The target is an N-glycosylase/DNA lyase from Neoptera.

Target sequence: MVEKWFRLTCKREHLQLLGTLNGGQSFRWKFKEDDRSWIGVFSRHVWVLKQADDGISYQVYGSENGEEFYNNLLSDYFQLKLDLEQHFSEWSLKDPIFKEAANQFYGIRILKQDLVENIFSFICSSNNNISRITGMVEKLALLCGDKICEIDGCAYHAFPSVESLAKDNIENILKKEGFGYRAKYISESAKLIVKEGGNLWLDTLKKLPYEESKIKLMVLTGIGPKVADCICLMSLGHLQSIPVDTHVYQIARKFYMPNLPKRKTVTAKIYKEIGDYFRELYGPLAGWAHTVLFCADLKKFQNDENKQLT

Starting minibinder: DDDDDFSAYYLMMRAYFAVFAVLKANPKVEDEAAKLFQKFKENGGSKEDLKELKKELKELLKR

In silico complex, binder last:
């Protein structure tokens, strides 16, 4: 409906669309090379965003509101009120490795995503590559989500409600669409949420402290500790959450926690010890520090990979 | 290793940080680095694709 261009003012080093919207956290964004814009869906709106020198220029479809309303939706989605510069300075003083990693950071934001979208997107992410996950998430929206609008002949859909995903025929439809074993996980998890109260269950989860939120998420089929921590970090506002994979374990053991036992797999005890260590080191935003630290391309992190090659 | 399979977020972020490190070192290769990043995504963005991307980025910096 709206073709007017709005403006969200922010420094380029505080928000880079390429690094933030490229996938991995949200799978609902596409880059259009023709006009160098990002098009995506959140908060039941379709957004067309362009990177500008002094912020973001954008169009939005799905309601008739003013620029301040839309700027608030974008600011919340990108978490722009978090003062990362102060936190990065504090973390760099405490941790020389973090200081080196922070030199590679440029405007990446952890998105504050819709809870239902985040849960089911990450069920799709298990044992899967980014290209397939993106296709599966788009198919969920197309098959089960409400249509918002059409732009240039393309239909855009909101992410499905949990009730839509809980319908009896959804598992069979998703199997036919190539979801494999994830079709059952999606169907069972959606049905459990609806059985336990639907929106009441979701609202309760949003208000729980971090540890209780994680436990509650893990009752869902297809959600283990690592996925639960990702959901806590990206949609529940638990910015202290530390997802731990094998890469995180190897770096933590080598550079931070030399007394950790050598294991082929990360046990539940080791998982918790690593998370607790980094929460103590970095504080309430440890999940943000963790993303910067463990995603950085540092030479000292590469030595473990070279040992595997020889 | 199956333990790394839900790490799509981390693989994408690690790829982006590797590209940004190259651009910080030599901004002139921006177009080439962007093409390598897009190739990483189109190939699926796997752990193996990330290794290849890093190799290609190192070769790009030698110029």
């Amino acid at each position: 409906m709206v073709e007017k261009w709005f403006r969200l003012t922010c420094k380029r080093e505080h928000l880079q669309l390429l690094g933030t919207l490229n996938g991995g956290q949200s799978f609902r964004w596409k880059f259009k090379e023709d006009d160098r814009s990002w098009i995506g869906v959140f908060s039941r709106h379709v957004w067309v965003l362009k990177q500008a020198d002094d912020g973001i220029s954008y169009q939005v479809y799905g309601s008739e509101n003013g620029e301040e309303f839309y700027n608030n939706l974008l600011s919340d989605y990108f978490q722009l009120k978090l003062d990362l510069e102060q936190h990065f300075s504090e973390w760099s003083l405490k941790d020389p490795i973090f200081k080196e990693a922070a030199n590679q950071f440029y405007g990446i934001r952890i998105l504050k995503q819709d809870l239902v979208e985040n849960i089911f997107s990450f069920i799709c992410s298990s044992n899967n590559n980014i290209s397939r996950i993106t296709g599966m998430v788009e198919k969920l929206a197309l098959l089960c989500g409400d249509k918002i609008c059409e732009i240039d002949g393309c239909a855009y859909h909101a992410f499905p409600s949990v009730e839509s995903l809980a319908k009896d025929n959804i598992e069979n439809i998703l199997k036919k669409e190539g979801f494999g074993y994830r079709a059952k996980y999606i169907s069972e998890s959606a049905k459990l949420i609806v059985k336990e109260g639907g929106n009441l269950w979701l609202d309760t989860l949003k208000k729980l402290p971090y540890e209780e939120s994680k436990i509650k998420l893990m009752v869902l089929t297809g959600i283990g500790p690592k996925v639960a921590d990702c959901i806590c970090l990206m949609s529940l506002g638990h910015l202290q959450s530390i997802p731990v994979d094998t890469h995180v374990y190897q770096i933590a053991r080598k550079f931070y926690m030399p007394n950790l036992p050598k294991r082929k797999t990360v046990t539940a005890k080791i998982y918790k010890e690593i998370g607790d260590y980094f929460r103590e080191l970095y504080g309430p935003l440890a999940g943000w520090a963790h993303t910067v630290l463990f995603c950085a391309d540092l030479k000292k992190f590469q030595n473990d990979e070279n040992k595997q090659l020889t | 290793d199956d333990d790394d399979d839900f790490s799509a977020y981390y693989l994408m972020m690690r790829a982006y940080f590797a590209v940004f490190a190259v651009l910080k070192a030599n901004p002139k290769v921006e177009d080439e680095a962007a093409k390598l990043f897009q190739k990483f995504k189109e190939n699926g963005g796997s752990k193996e694709d990330l290794k290849e991307l890093k190799k290609e980025l190192k070769e790009l910096l030698k110029r």

All structures and binding effects here are computed predictions, not experimental findings.

## Position 37

Q: Does the binder mutation Phe37→Leu raise predicted binding?

A: It does, greatly, and this variant becomes the incumbent. Both side chains, on the binder's second helix, rest against target Leu18 and Asn22. The contacts don't explain the gain, though the smaller leucine may fit more comfortably.

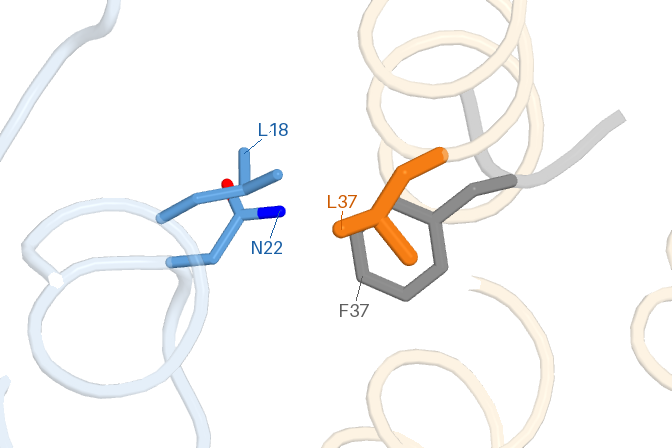
Phe37→Leu beside target Leu18 and Asn22, with the old side chain gray, the new one orange and target residues blue. Each close-up shows one of several predicted models, with close polar atoms joined by dashes; the discussion ignores those that don't recur across predictions.

## Positions 5, 16 and 30

Q: Is modelled binding enhanced by Asp5→Asn, Tyr16→Arg and Glu30→Asp?

A: No, it is sharply diminished, and the incumbent stays. The variant has no reliable docked position. In the incumbent, first-helix Tyr16 lies against target Leu18, Gly19 and Ile108 and hydrogen-bonds to the Tyr106 backbone. A charge may suit that greasy patch poorly, but the mutations aren't tested separately.

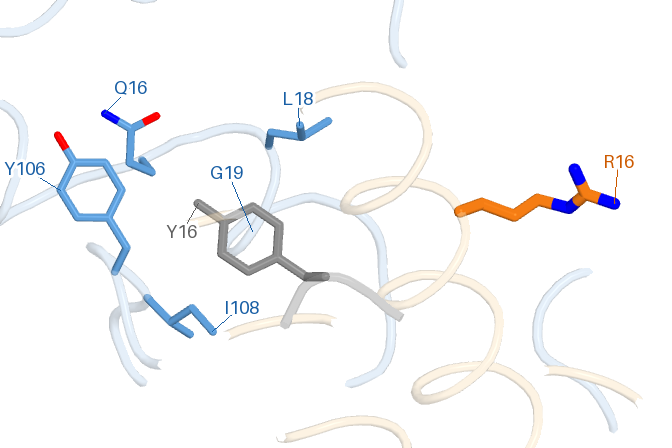
Tyr16→Arg laid onto the incumbent's pose, near target Leu18, Gly19, Tyr106 and Ile108.

## Positions 1, 17 and 37

Q: With Asp1→Met, Phe17→Leu and Leu37→Arg, is predicted affinity lost or gained?

A: Much is lost, so the incumbent stands. First-helix Leu17 keeps some of phenylalanine's contacts but no longer reaches target Ile108 or Val292. Arg37 gives up target Leu18, and position 1 makes no lasting contact either way. Thinner hydrophobic packing at 17, 37 or both is the likely cause.

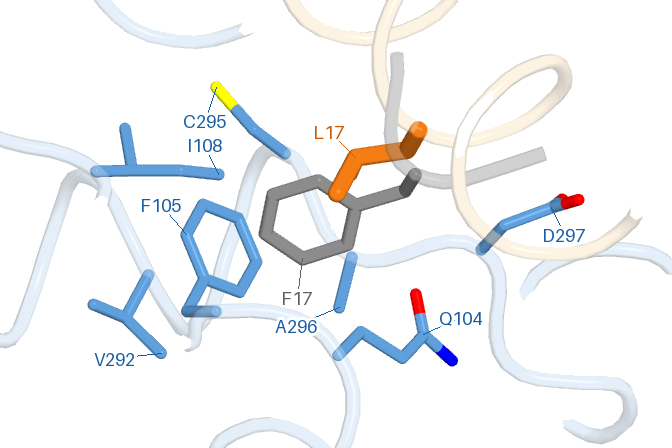
Phe17→Leu among target Gln104, Phe105, Ile108, Val292, Cys295 and Ala296.

## Positions 20, 21 and 47

Q: Would adopting Phe20→Gln, Ala21→Arg and Lys47→Leu improve predicted binding?

A: Yes, and all three are carried forward. On the first helix, Gln20 keeps target Tyr106 but releases Gln104. Arg21 reaches where alanine could not, hydrogen-bonding to target Gln104 and touching Asp297. Position 47 stays off the interface. A positive charge near an aspartate plausibly helps, though its share is unknown.

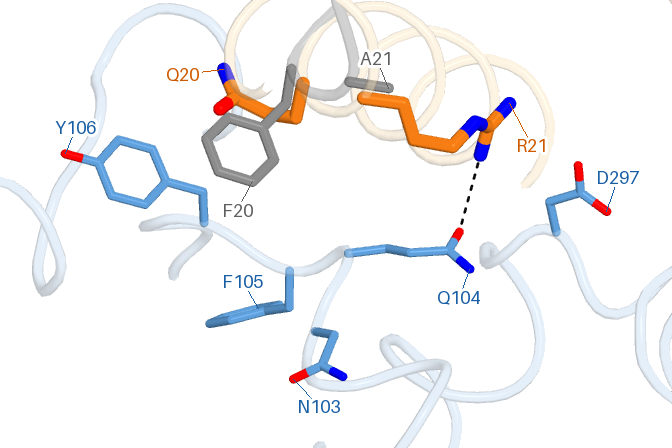
Phe20→Gln and Ala21→Arg near target Gln104, Tyr106 and Asp297.

## Position 4

Q: Does Asp4→Pro raise computed binding?

A: It doesn't; binding is flat and the incumbent remains. In the binder's opening loop, Pro4 adds a backbone hydrogen bond to target Thr246, where aspartate had no steady partner. Binder Asp5 and Arg21 lose packing against target Asp245 and Asp297, respectively, perhaps cancelling the benefit.

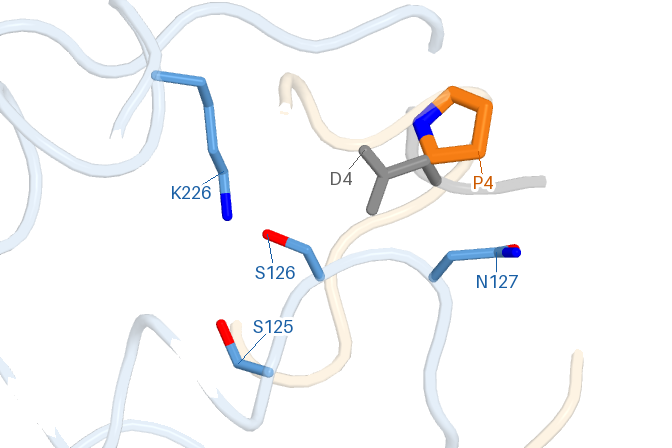
Asp4→Pro with target Ser125, Ser126, Asn127 and Lys226.

## Positions 34, 42 and 44

Q: Do Ala34→Phe, Glu42→Tyr and Gly44→Phe enhance predicted binding?

A: No, it falls steeply, and none is kept. Phe34 extends alanine's contact with target Leu18 to Phe31 and Arg36, while position 42 still only grazes Ser131. The loop residue Gly44 had a backbone-to-backbone hydrogen bond with target Ile130, which Phe44 loses. Glycine allows turns that bulkier residues resist, making this mutation a reasonable suspect.

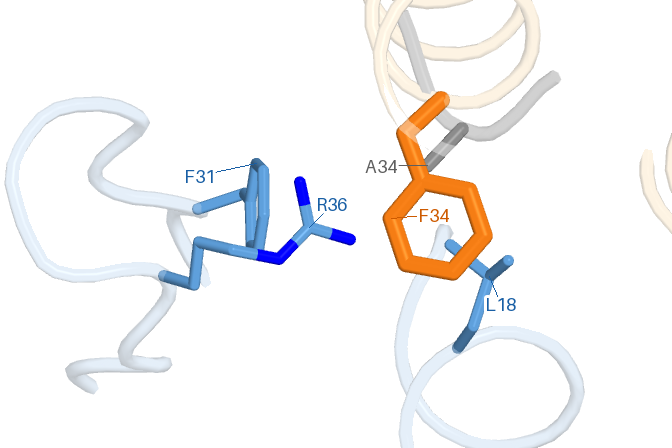
Ala34→Phe against target Leu18, Phe31 and Arg36.

## Positions 4, 6 and 42

Q: Do Asp4→Pro, Phe6→Tyr and Glu42→Ala cost or gain modelled affinity?

A: Neither, so the incumbent holds. Pro4 again bonds to target Thr246. Tyr6 keeps phenylalanine's contact with target His247 and trades Thr246 packing for a hydrogen bond to Gln250. Ala42 stays peripheral, and binder Arg21 loses its bond to target Gln104. The gains and losses may balance.

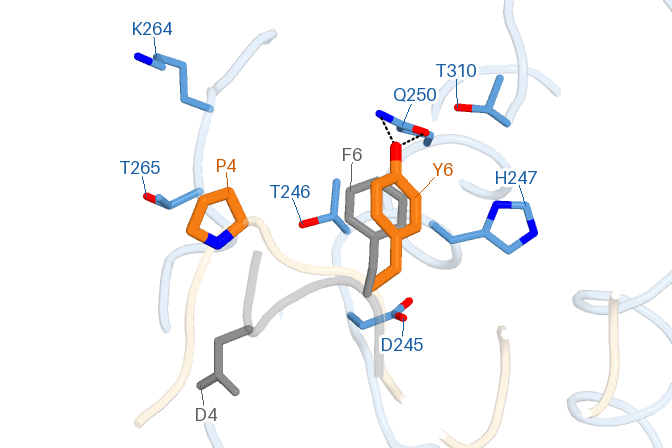
Phe6→Tyr and Asp4→Pro near target Thr246, His247 and Gln250.

## Positions 6, 8 and 34

Q: Would switching to Phe6→Tyr, Ala8→Pro and Ala34→Ile be a predicted improvement?

A: Yes, and this becomes the incumbent. Tyr6 covers target Thr246 and His247, as phenylalanine did. Pro8, at the start of the first helix where proline is well tolerated, adds target Ile133 to alanine's Ile130 contact. Ile34 reaches target Phe31 as well as Leu18, and binder Arg14 gains a salt bridge to target Glu305. Fuller hydrophobic packing may explain the gain, but no mutation can be credited alone.

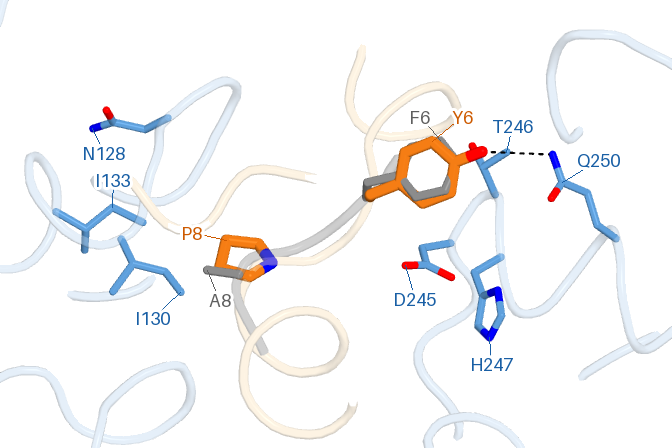
Phe6→Tyr and Ala8→Pro near target Ile130, Ile133, Thr246 and His247.

## Position 21

Q: Does Arg21→Lys raise predicted binding?

A: It doesn't; binding is level and arginine stays. Lysine packs less against target Asp297 but preserves the salt bridge, suggesting that either positive side chain serves.

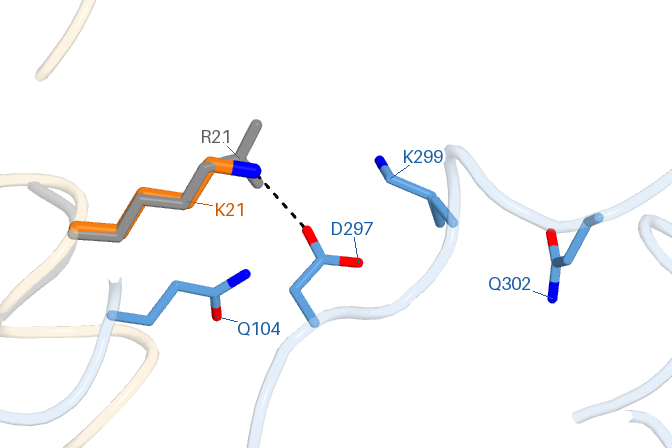
Arg21→Lys near target Asp297 and Gln104.

## Positions 2, 7 and 8

Q: Is computed binding enhanced by Asp2→Gln, Ser7→His and Pro8→Ile?

A: No, it is essentially unaltered, as is the incumbent. Position 2 remains unengaged. His7 keeps serine's backbone bond to target Asp245 while shifting its packing to Phe122 and Lys226. Ile8 adds target Phe27 to Ile130 and Ile133. Why the extra contacts bring no benefit is unclear.

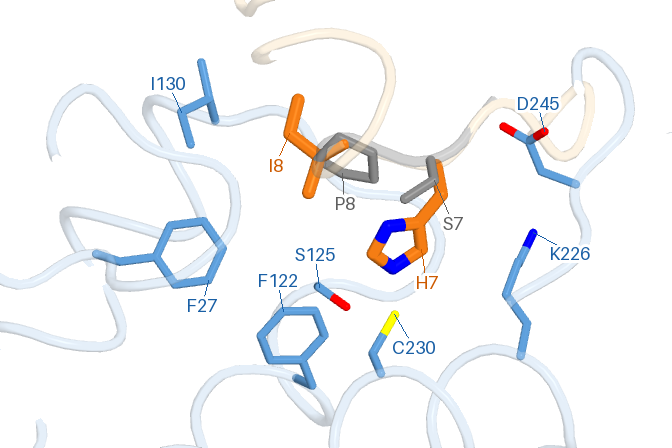
Pro8→Ile and Ser7→His near target Phe27, Phe122, Ile130, Lys226 and Asp245.

## Positions 13, 14 and 37

Q: Does predicted affinity fall or rise with Met13→Arg, Arg14→Met and Leu37→Phe?

A: It falls heavily, and the incumbent is retained. Arg13 hydrogen-bonds to the backbones of target Gly19 and Arg109, but puts a charge beside Ile108 and Cys295, where methionine's nonpolar chain lay. Met14 forfeits the salt bridge to target Glu305. Phe37 regains target Asn22, yet reverses an earlier large predicted gain. All three could contribute.

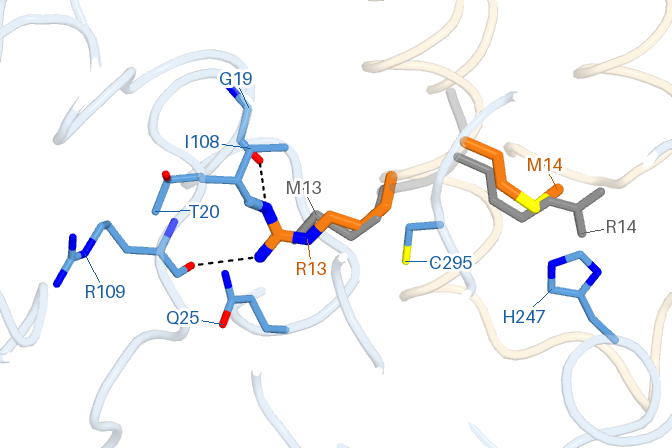
Met13→Arg and Arg14→Met near target Gly19, Ile108, Arg109, His247 and Cys295.

## Position 51

Q: Would taking Lys51→Ala improve modelled binding?

A: No, it's a lateral change and isn't adopted. Alanine drops the third-helix lysine's contact with target Leu309, which therefore seems dispensable.

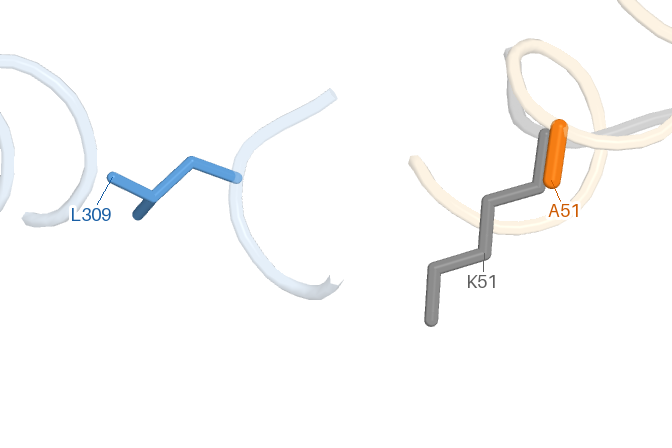
Lys51→Ala beside target Leu309.

## Position 16

Q: Does Tyr16→Met raise predicted binding?

A: It doesn't; binding holds steady and tyrosine stays. Methionine keeps target Gly19 and picks up Asn22, giving up Leu18, Ile108 and the hydrogen bond to Tyr106. Apparently a flexible nonpolar side chain can stand in for the ring.

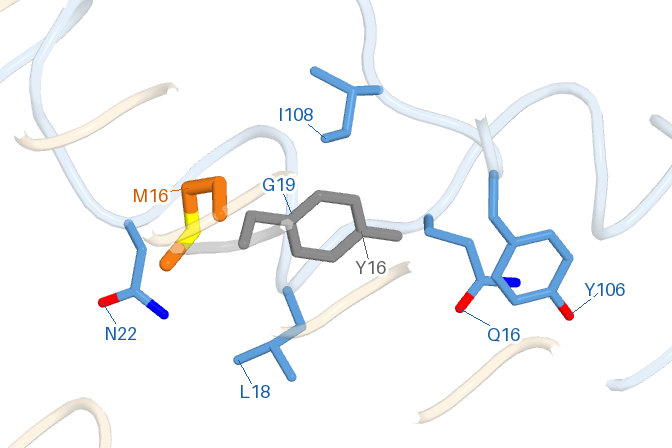
Tyr16→Met among target Leu18, Gly19, Asn22, Tyr106 and Ile108.

## Positions 9, 12 and 14

Q: Do Tyr9→Phe, Met12→Ala and Arg14→Met enhance modelled binding?

A: No, it is diminished, and the incumbent is unchanged. Phe9 preserves tyrosine's packing but lacks the hydroxyl that bonds to target Thr291. Ala12 makes a backbone bond to target Asn22 but loses methionine's packing on Asn22, Gly23 and Ile130. Met14 loses target His247 and Glu305. Any of these first-helix losses could matter.

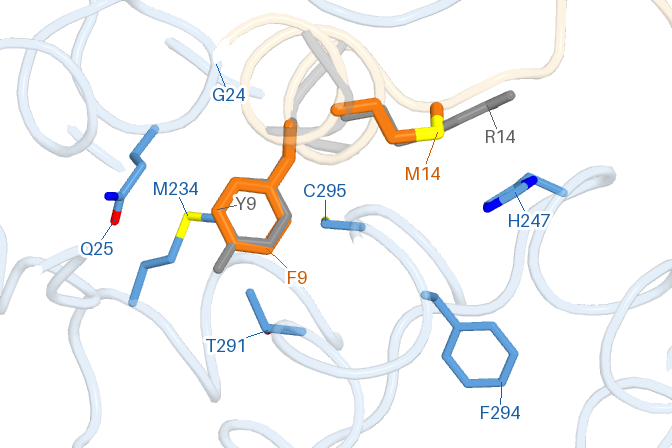
Tyr9→Phe and Arg14→Met near target Gly24, Gln25, Met234, His247, Thr291 and Cys295.

## What the target wants

The best design, predicted to bind far better than the start: DDDDDYSPYYLMMRAYFAVQRVLKANPKVEDEAIKLLQKFKENGGSLEDLKELKKELKELLKR

It carries Phe6→Tyr, Ala8→Pro, Phe20→Gln, Ala21→Arg, Ala34→Ile, Phe37→Leu and Lys47→Leu.

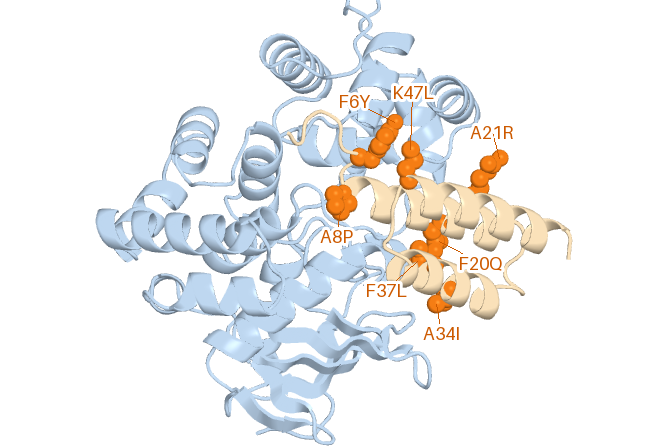
The final complex, with the target pale blue, the binder pale orange and side chains that differ from the start as orange spheres.

The predictions favor a first helix lined with large aromatic and nonpolar side chains. Binder Tyr9 and Tyr10 both pack and hydrogen-bond, at target Thr291 and His290 respectively. Binder Met12 covers target Ile130, while Met13 and Phe17 span target Ile108 and Cys295. Position 16 accepts tyrosine or methionine, and position 8 appears to accept proline or isoleucine. Positive charges at 14 and 21 complement target Glu305 and Asp297, although Arg21→Lys loses the Glu305 bridge without predicted cost.

On the second helix, the predictions favor aliphatic side chains against target Leu18: most clearly Leu37, and more tentatively Ile34. The loop that follows seems best served by Gly44, with its backbone bond to target Ile130. Changes at binder positions 2, 4 and 51 make little predicted difference.

The clearest thing to avoid is phenylalanine at 37. Charges at 13, 16 or 37, smaller side chains at 12 or 17, phenylalanine at 9 or 44, and methionine at 14 also accompany weaker predicted binding, but only alongside other mutations.